Nanobody substitutions against a glutaredoxin domain-containing protein

The target is a glutaredoxin domain-containing protein from unclassified Candidatus Aminicenantes, and the sequence may be just one domain of it. The site spans a helical stretch and neighbouring loops. All structures and effects on binding here are computed, and none has been tested experimentally.

Target sequence: MDYLLFAYPNCNKCETLKKRLAETETAYAEYNLTQTQGKAKIREFINVIKRDDKGAIILPTLVAHTQGIVRAVINSAEEFDGWSKSRG

Starting nanobody: EVQLLESGGGLVQPGGSLRLSCAASGRPISDYDMAWFRQAPGKERELVSEIFDDGSTRYADSVKGRFTISRDNSKNTLYLQMNSLKPEDTAVYYCNAILYASGEVFVYWGQGTLVTVSS

Backbone model:
Amino acid sequence: MDYLLFAYPNCNKCETLKKRLAETETAYAEYNLTQTQGKAKIREFINVIKRDDKGAIILPTLVAHTQGIVRAVINSAEEFDGWSKSRG
Amino acid sequence: EVQLLESGGGLVQPGGSLRLSCAASGRPISDYDMAWFRQAPGKERELVSEIFDDGSTRYADSVKGRFTISRDNSKNTLYLQMNSLKPEDTAVYYCNAILYASGEVFVYWGQGTLVTVSS
């Protein structure tokens, strides 16, 4: 299972999720959406990324995948906890 | 907020060419990362080409050398020049815009334009 994290700087929810990933020793690749590399990478997942009622992408977005096959799209530390338990 | 309207689709023979246009209103397209996607019947929507706000471009392997993405900021219009068309290029083509603003990311889609490549 591989994880891609899409985030902005100065995002409290993003930092909360990163802390949870660190506490569980979960490796992930971080993509900063202020940078072109992050913008290009998130577009690869445009069909699966969740949006709020104003059309904005919900951040943070953590994509769980196996070799490009999306298994989960996670938007909070609480969702990550639930996802981790259900994998068991 | 941006409104996107695609045009230029139609019926063309294999080996032919078409130029798709995506007219934008509401905000300058230079503020956006722009892309073309397509969806063939019974298939998932797939990325065809993209142009980032810095002007760099990317292409799906299936269209490299045949398709060219460009934009004209003075006309607020995105283009896709499609050459050497093949039956497998038959799809509804969609314009896509992504705005990165103040810690938010907004995604906009046009309604699509149909391209049919058939003898």
């Amino acid at each position: 299972m591989d994880y891609l994290l899409f985030a902005y700087p100065n995002c409290n929810k993003c930092e909360t999720l990163k802390k949870r990933l660190a506490e569980t020793e979960t490796a992930y690749a971080e993509y900063n959406l202020t940078q072109t590399q992050g913008k290009a990478k998130i577009r690869e997942f445009i069909n699966v990324i969740k949006r709020d009622d104003k059309g904005a992408i919900i951040l943070p977005t953590l994509v769980a995948h196996t070799q490009g096959i999306v298994r989960a799209v996670i938007n909070s530390a609480e969702e990550f906890d639930g996802w981790s338990k259900s994998r068991g | 907020e941006v409104q996107l309207l695609e045009s230029g689709g139609g019926l063309v023979q294999p080996g032919g060419s078409l130029r798709l246009s995506c007219a934008a209103s509401g905000r300058p397209i230079s503020d956006y990362d722009m892309a073309w996607f397509r969806q063939a019947p019974g298939k998932e929507r797939e990325l065809v080409s993209e142009i980032f706000d810095d002007g760099s471009t990317r292409y799906a392997d299936s269209v490299k050398g045949r398709f060219t993405i460009s934009r004209d900021n003075s006309k607020n219009t995105l283009y896709l020049q499609m050459n050497s068309l093949k039956p497998e290029d038959t799809a509804v083509y969609y314009c896509n815009a992504i705005l990165y603003a103040s810690g938010e990311v907004f995604v906009y889609w046009g309604q699509g334009t149909l391209v049919t490549v058939s003898s």

Numbering runs sequentially along each chain, without an antibody scheme. Target residues are always labelled as such; all others belong to the binder. Each mutant is built on and compared with the baseline, the best design so far.

Mutant 1. With Asp33 to Gly, Glu50 to Lys and Arg58 to Thr in place, the target is predicted to be engaged far worse than by the baseline. No reliable pose emerges. In the baseline, CDR1 Asp33 hydrogen-bonds through its backbone to target Arg43, CDR2 Glu50 forms a salt bridge with that arginine, and Arg58 only grazes the target. Lysine plausibly turns the salt bridge into repulsion.

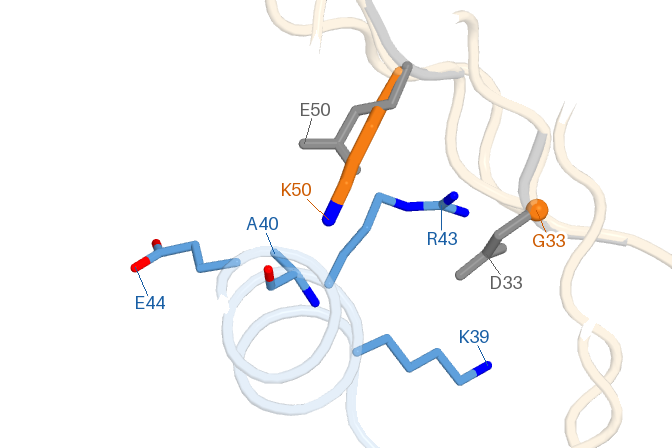
Glu50 to Lys and Asp33 to Gly, overlaid on the earlier pose near target Lys39, Arg43 and Glu44, with old side chains gray, new ones orange and target residues blue. In every panel, a dashed line is a polar contact in that particular model; a bond that most other predictions lack is treated as absent in the text.

Mutant 2. Arg58 to Lys, Gly103 to Ala and Val105 to Asn give what is probably a much worse binder, with no dependable predicted pose. Arg58 and Gly103 make only marginal contacts in the baseline, whereas CDR3 Val105 rests against target Tyr8 and Ile57 and pairs backbones with the latter. Polar asparagine may suit that hydrophobic patch poorly.

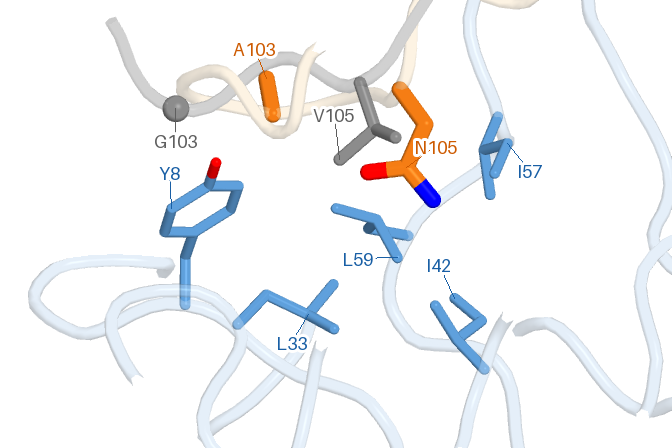
Val105 to Asn and Gly103 to Ala, overlaid on the earlier pose near target Tyr8, Ile57 and Leu59.

Mutant 3. Following Asp33 to Gln and Val105 to His, predicted affinity falls far below the baseline's, and the pose is uncertain. Histidine is larger and more polar than valine and may fit badly against target Tyr8 and Ile57. Disturbing Asp33 beside target Arg43 could also be responsible.

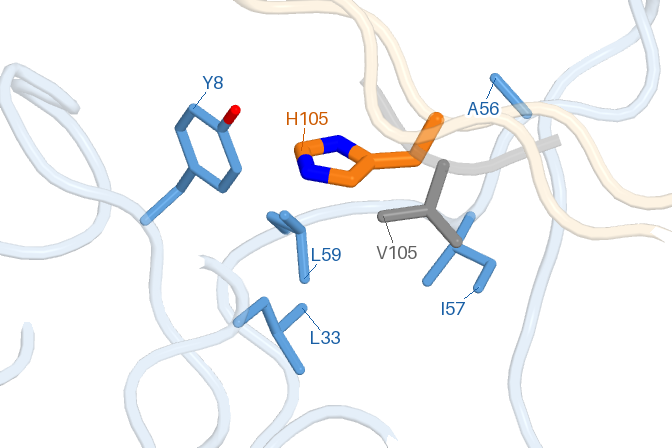
Val105 to His, with target Tyr8, Ala56 and Ile57.

Mutant 4. According to the prediction, Ala101 to Ile and Gly103 to Asn make the binder better at holding the target. CDR3 position 101 only brushes target Tyr8, before and after. Unlike the glycine, Asn103 packs against that ring and hydrogen-bonds to the backbone of target Pro9, making it the likelier contributor. Both substitutions enter the baseline.

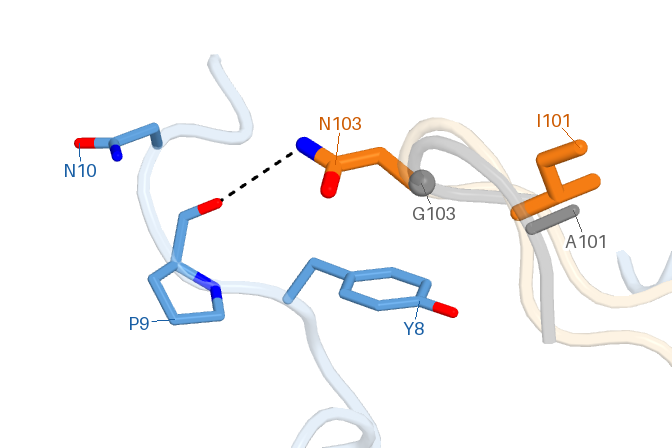
Gly103 to Asn and Ala101 to Ile, with target Tyr8, Pro9 and Asn10.

Mutant 5. With Ile98 to Lys and Asn103 to Gly, modelled engagement is far worse, and no trustworthy pose is found. The reversion removes the asparagine's contacts, but the starting design docks with glycine there. Suspicion therefore falls on Lys98, which puts a positive charge where CDR3 Ile98 lies against target Arg43.

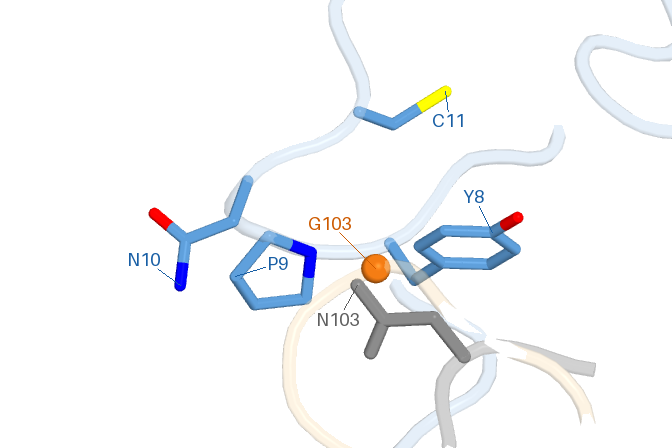
Asn103 to Gly, with target Tyr8, Pro9 and Asn10.

Mutant 6. Phe52 to Glu with Arg58 to His is predicted to be a much worse binder, without a settled pose. In the baseline, CDR2 Phe52 covers target Thr36, Lys39 and Ala40, and Arg58 now also leans on target Ala40. Glutamate may be a poor replacement for the ring's broad nonpolar surface, even near a lysine.

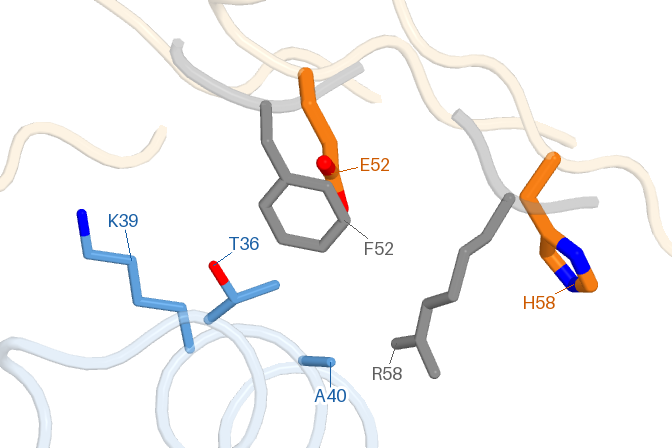
Phe52 to Glu and Arg58 to His, with target Thr36, Lys39 and Ala40.

Mutant 7. Computed affinity drops sharply after Ala35 to Glu and Phe106 to Met, and the complex cannot be placed reliably. CDR1 Ala35 sits against target Arg43, and CDR3 Phe106 against target Ala56. An acid beside an arginine looks attractive, but there may be no room for one where a methyl group fits.

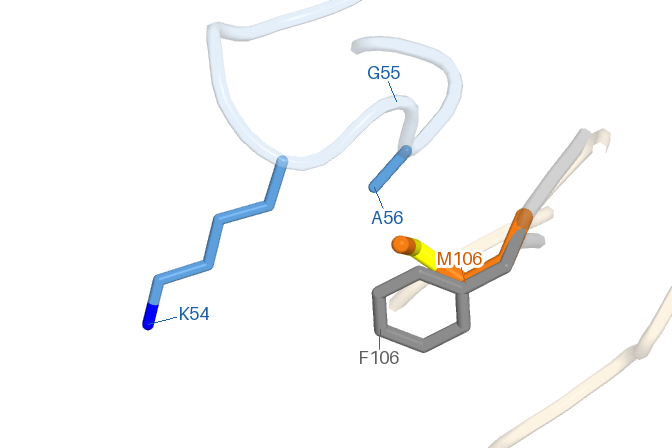
Phe106 to Met, overlaid on the earlier pose near target Lys54, Gly55 and Ala56.

Mutant 8. The prediction has Phe52 to Tyr and Asn96 to Arg making the binder far worse at holding the target, with no credible pose. Tyrosine adds only a hydroxyl to the ring over target Ala40. The more drastic change is in CDR3, where Asn96 hydrogen-bonds to target Arg43 and a second arginine could crowd and repel it.

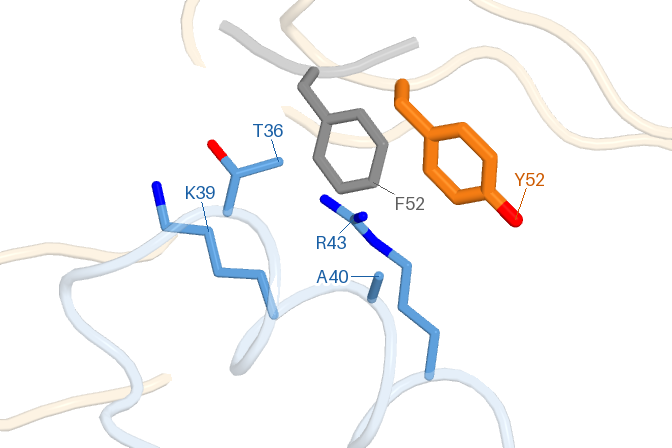
Phe52 to Tyr, with target Thr36, Lys39 and Ala40.

Mutant 9. With Asp54 to Ala and Tyr100 to Phe, the target is predicted to be engaged about as well as by the baseline. CDR2 position 54 loses a faint contact with target Thr36. The CDR3 ring at 100 stays on target Lys39 and trades target Leu33 for Ile42. Phe52 leaves target Thr36 and Asp53 loses its salt bridge to target Lys39, apparently at little net cost. The baseline stands.

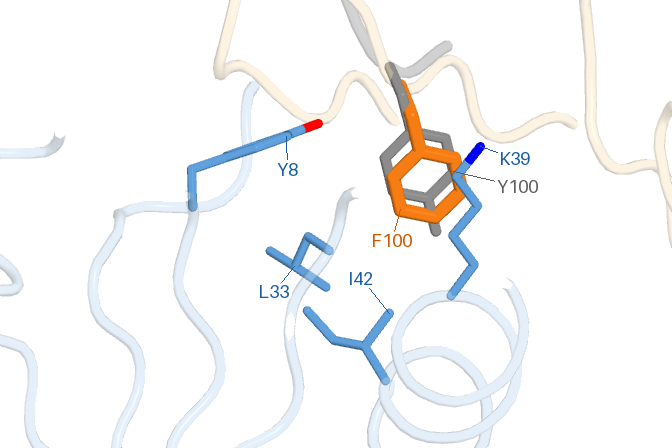
Tyr100 to Phe, with target Leu33, Lys39 and Ile42.

Mutant 10. Phe52 to Trp, Asp53 to Glu and Phe106 to Ile yield a probably worse binder in the model. Trp52 keeps target Lys39 and Ala40 but not Thr36, Glu53 makes no salt bridge, and Ile106 still meets target Ala56. Although Ile98 gains target Ile46, Ala35 and Glu50 stop packing against target Arg43. The bulkier CDR2 residues may shift the binder's seating.

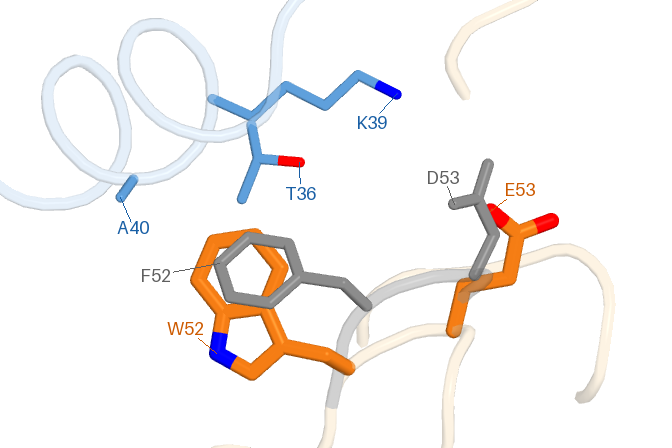
Phe52 to Trp and Asp53 to Glu, with target Thr36, Lys39 and Ala40.

Mutant 11. Expected affinity decreases greatly with Tyr100 to Pro and Phe106 to Ser, and no convincing pose remains. Two CDR3 rings disappear, one from target Leu33 and Lys39, the other from target Ala56. Proline may distort the loop's backbone, while serine offers little nonpolar surface.

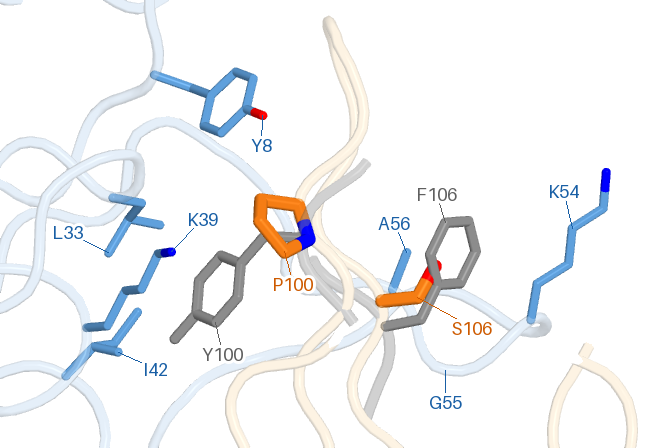
Tyr100 to Pro and Phe106 to Ser, with target Leu33, Lys39 and Ala56.

Mutant 12. According to the prediction, Asp53 to Ser, Tyr100 to Asn and Asn103 to Phe leave the binder's hold about the same. Asn100 hydrogen-bonds to target Tyr8 and the backbone of target Leu33. Phe103 still lies on target Tyr8 but loses the bond to target Pro9, and Glu104 loses its backbone bond to target Tyr8. Asp33 takes over the salt bridge to target Lys39 from position 53. Gains seem to offset losses, and the baseline stays.

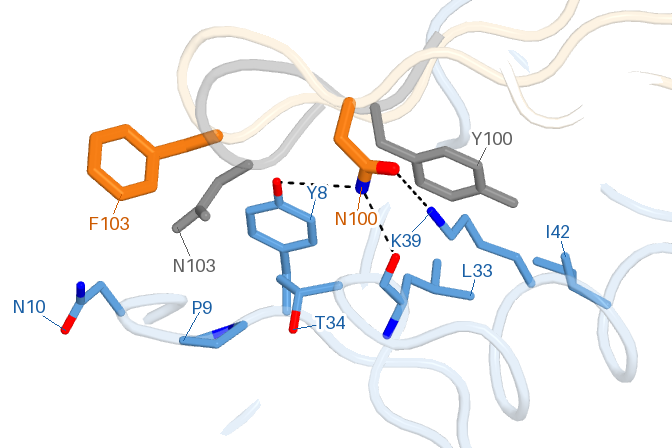
Tyr100 to Asn and Asn103 to Phe, with target Tyr8, Pro9, Leu33 and Lys39.

Mutant 13. With Met34 to Asp, Asn103 to Phe and Val107 to Met, predicted engagement is far worse and the pose unresolved. Phe103 is tolerated in mutant 12, which points to the other two. CDR3 Val107 nestles among target Ile46, Arg51 and Ile57, where methionine may be too long. Met34 hardly reaches target Arg43, but this position usually faces the nanobody core, where a charge could disrupt folding.

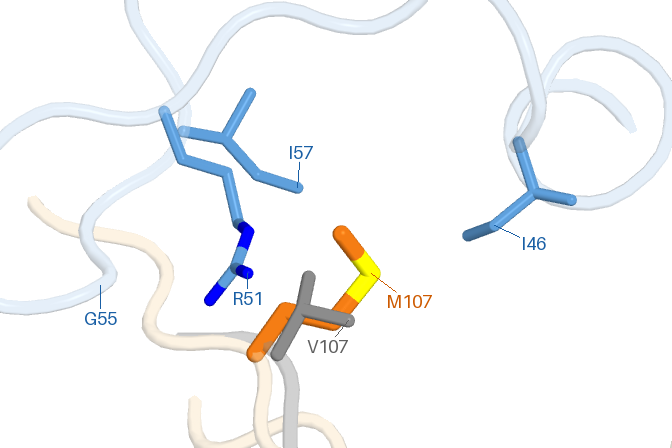
Val107 to Met, with target Ile46, Arg51 and Ile57.

Mutant 14. Asp33 to Trp plus Ile98 to Glu is modelled as a much worse binder, lacking a reliable pose. Both original residues contact target Arg43. Tryptophan may crowd it, and glutamate removes nonpolar packing. Both charges at position 98 have now appeared in unfavorable mutants, though neither alone.

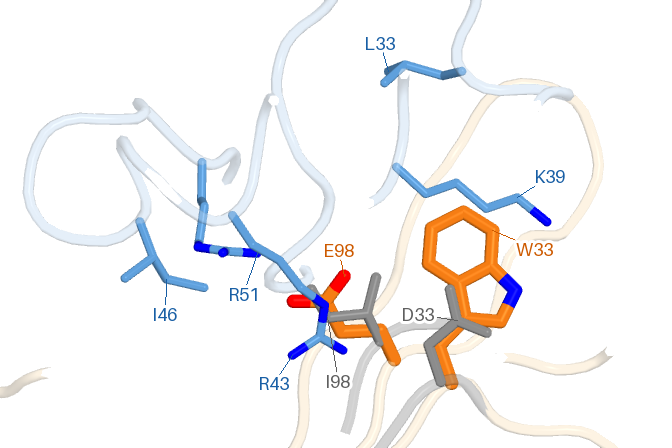
Asp33 to Trp and Ile98 to Glu, with target Lys39, Arg43 and Ile46.

Mutant 15. Predicted affinity decreases following Phe52 to Met and Val107 to Tyr. Met52 keeps the ring's three partners. Tyr107 retains target Ile46, Arg51 and Ile57 and adds hydrogen bonds to target Arg51, but the position's backbone pairing with target Gly55 goes, as does the bond from Glu104 to target Tyr8. The larger side chain may push CDR3 out of its preferred alignment.

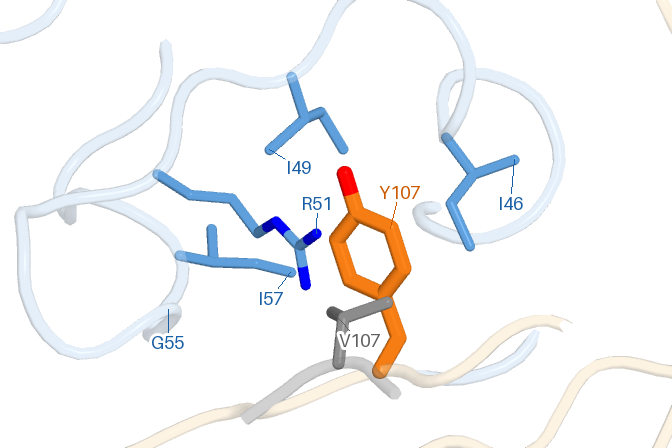
Val107 to Tyr, with target Ile46, Arg51, Gly55 and Ile57.

Mutant 16. In the prediction, Ile98 to Leu and Tyr100 to Phe make the binder better at holding the target. Leu98 still packs against target Arg43, and Phe100 again trades target Leu33 for Ile42, while Glu50 and Phe52 each shed a packing contact. Because Phe100 also appears in the neutral mutant 9, a better fit by leucine is plausible but unproven. Both substitutions are carried forward.

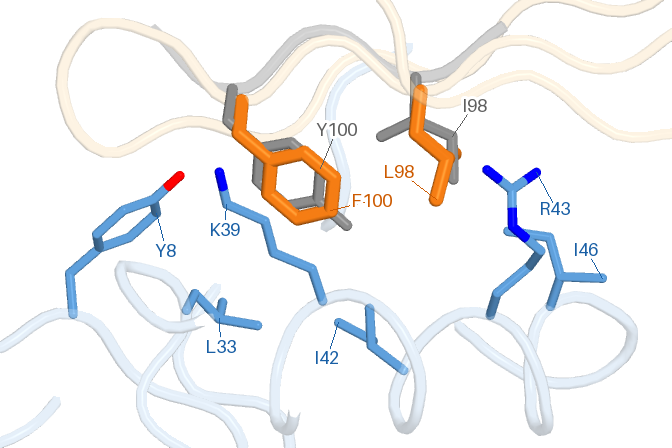
Tyr100 to Phe and Ile98 to Leu, with target Lys39, Ile42 and Arg43.

Mutant 17. With Tyr32 to Phe, Asp53 to Ser and Phe106 to Leu, the target is predicted to be engaged better than by the baseline. Positions 32 and 53 have no lasting target contact before or after, the Asp53 salt bridge having already lapsed. Leu106 meets target Ala56 as phenylalanine does, so the contacts do not explain the gain. All three join the baseline.

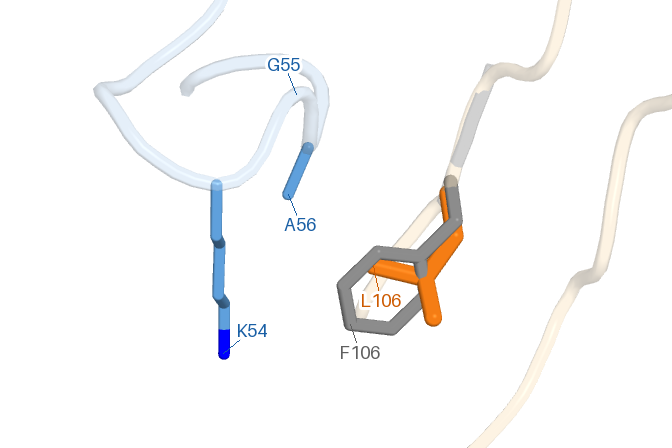
Phe106 to Leu, with target Lys54, Gly55 and Ala56.

Mutant 18. Met34 to Val, Thr57 to Ile and Ser102 to Asp are probably a neutral change in predicted binding. Val34, like methionine, only skims target Arg43, and binder positions 57 in CDR2 and 102 in CDR3 stay clear of the target. None is retained.

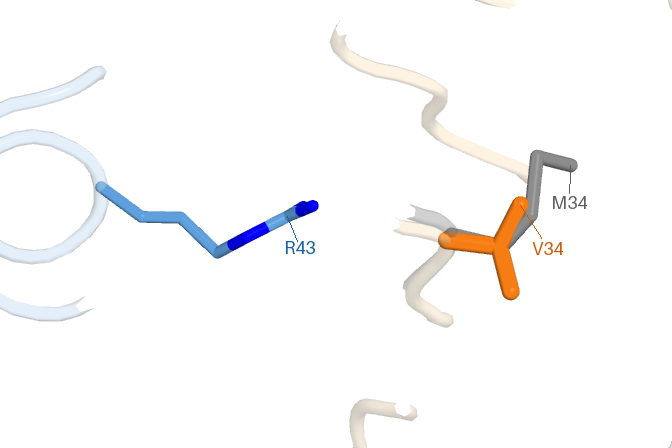
Met34 to Val, with target Arg43.

Mutant 19. Computed affinity is roughly maintained following Met34 to Val and Ser56 to Gly. Val34 remains peripheral, and CDR2 position 56 makes no steady contact with either residue. Arg58 gains a salt bridge to target Glu44 and a hydrogen bond to the backbone of target Ala40 without evident benefit, so the baseline is unchanged.

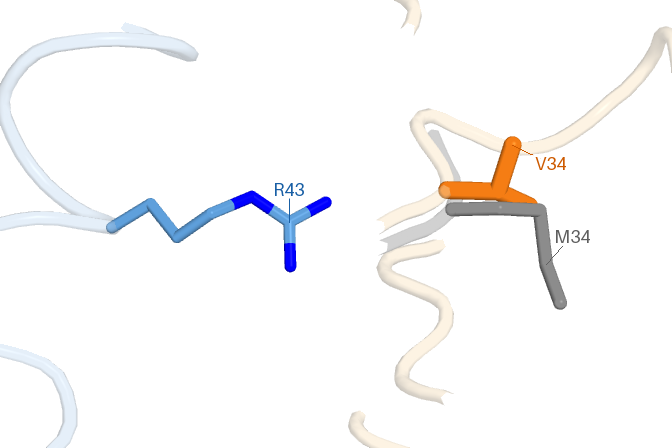
Met34 to Val, shown beside target Arg43.

The best design is mutant 17, which has a confidently modelled interface and is predicted to bind far better than the start. It carries Phe32, Ser53, Leu98, Phe100, Ile101, Asn103 and Leu106.

Final sequence: EVQLLESGGGLVQPGGSLRLSCAASGRPISDFDMAWFRQAPGKERELVSEIFSDGSTRYADSVKGRFTISRDNSKNTLYLQMNSLKPEDTAVYYCNALLFISNEVLVYWGQGTLVTVSS

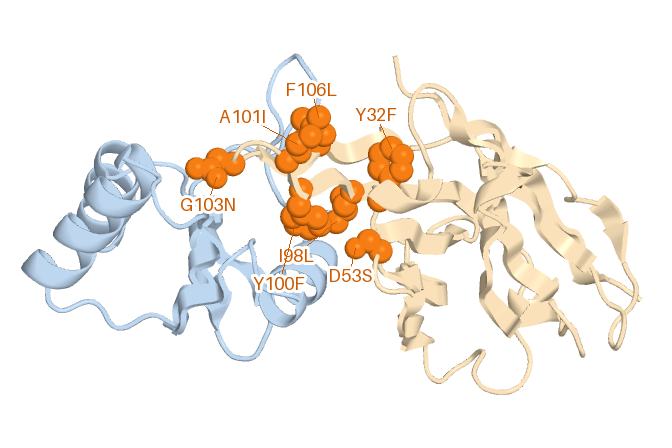
The whole final complex, with the target pale blue, the binder pale orange and side chains that differ from the start as orange spheres.

The predictions favor a binder that surrounds target Arg43, with an acid at 50, hydrogen bonds from Asn96 and the Asp33 backbone, a small residue at 35, and nonpolar packing from Phe37 and Leu98. Along CDR3, they favor compact hydrophobic side chains: Val105 on target Tyr8 and Ile57, Leu106 on target Ala56, and Val107 among target Ile46, Arg51 and Ile57. Framework Phe37 and Trp109 also cover target Ile46. Phenylalanine suits position 52 over target Ala40 and position 100 over target Lys39 and Ile42, while asparagine suits 103 beside target Tyr8, though 100 and 103 accept alternatives.

The predictions disfavor positive charge or extra bulk around target Arg43, either charge at 98, polar residues at 105, proline at 100 and larger residues at 107. Extra salt bridges at the rim appear to add little. Since every mutant combines substitutions, each of these preferences remains an inference.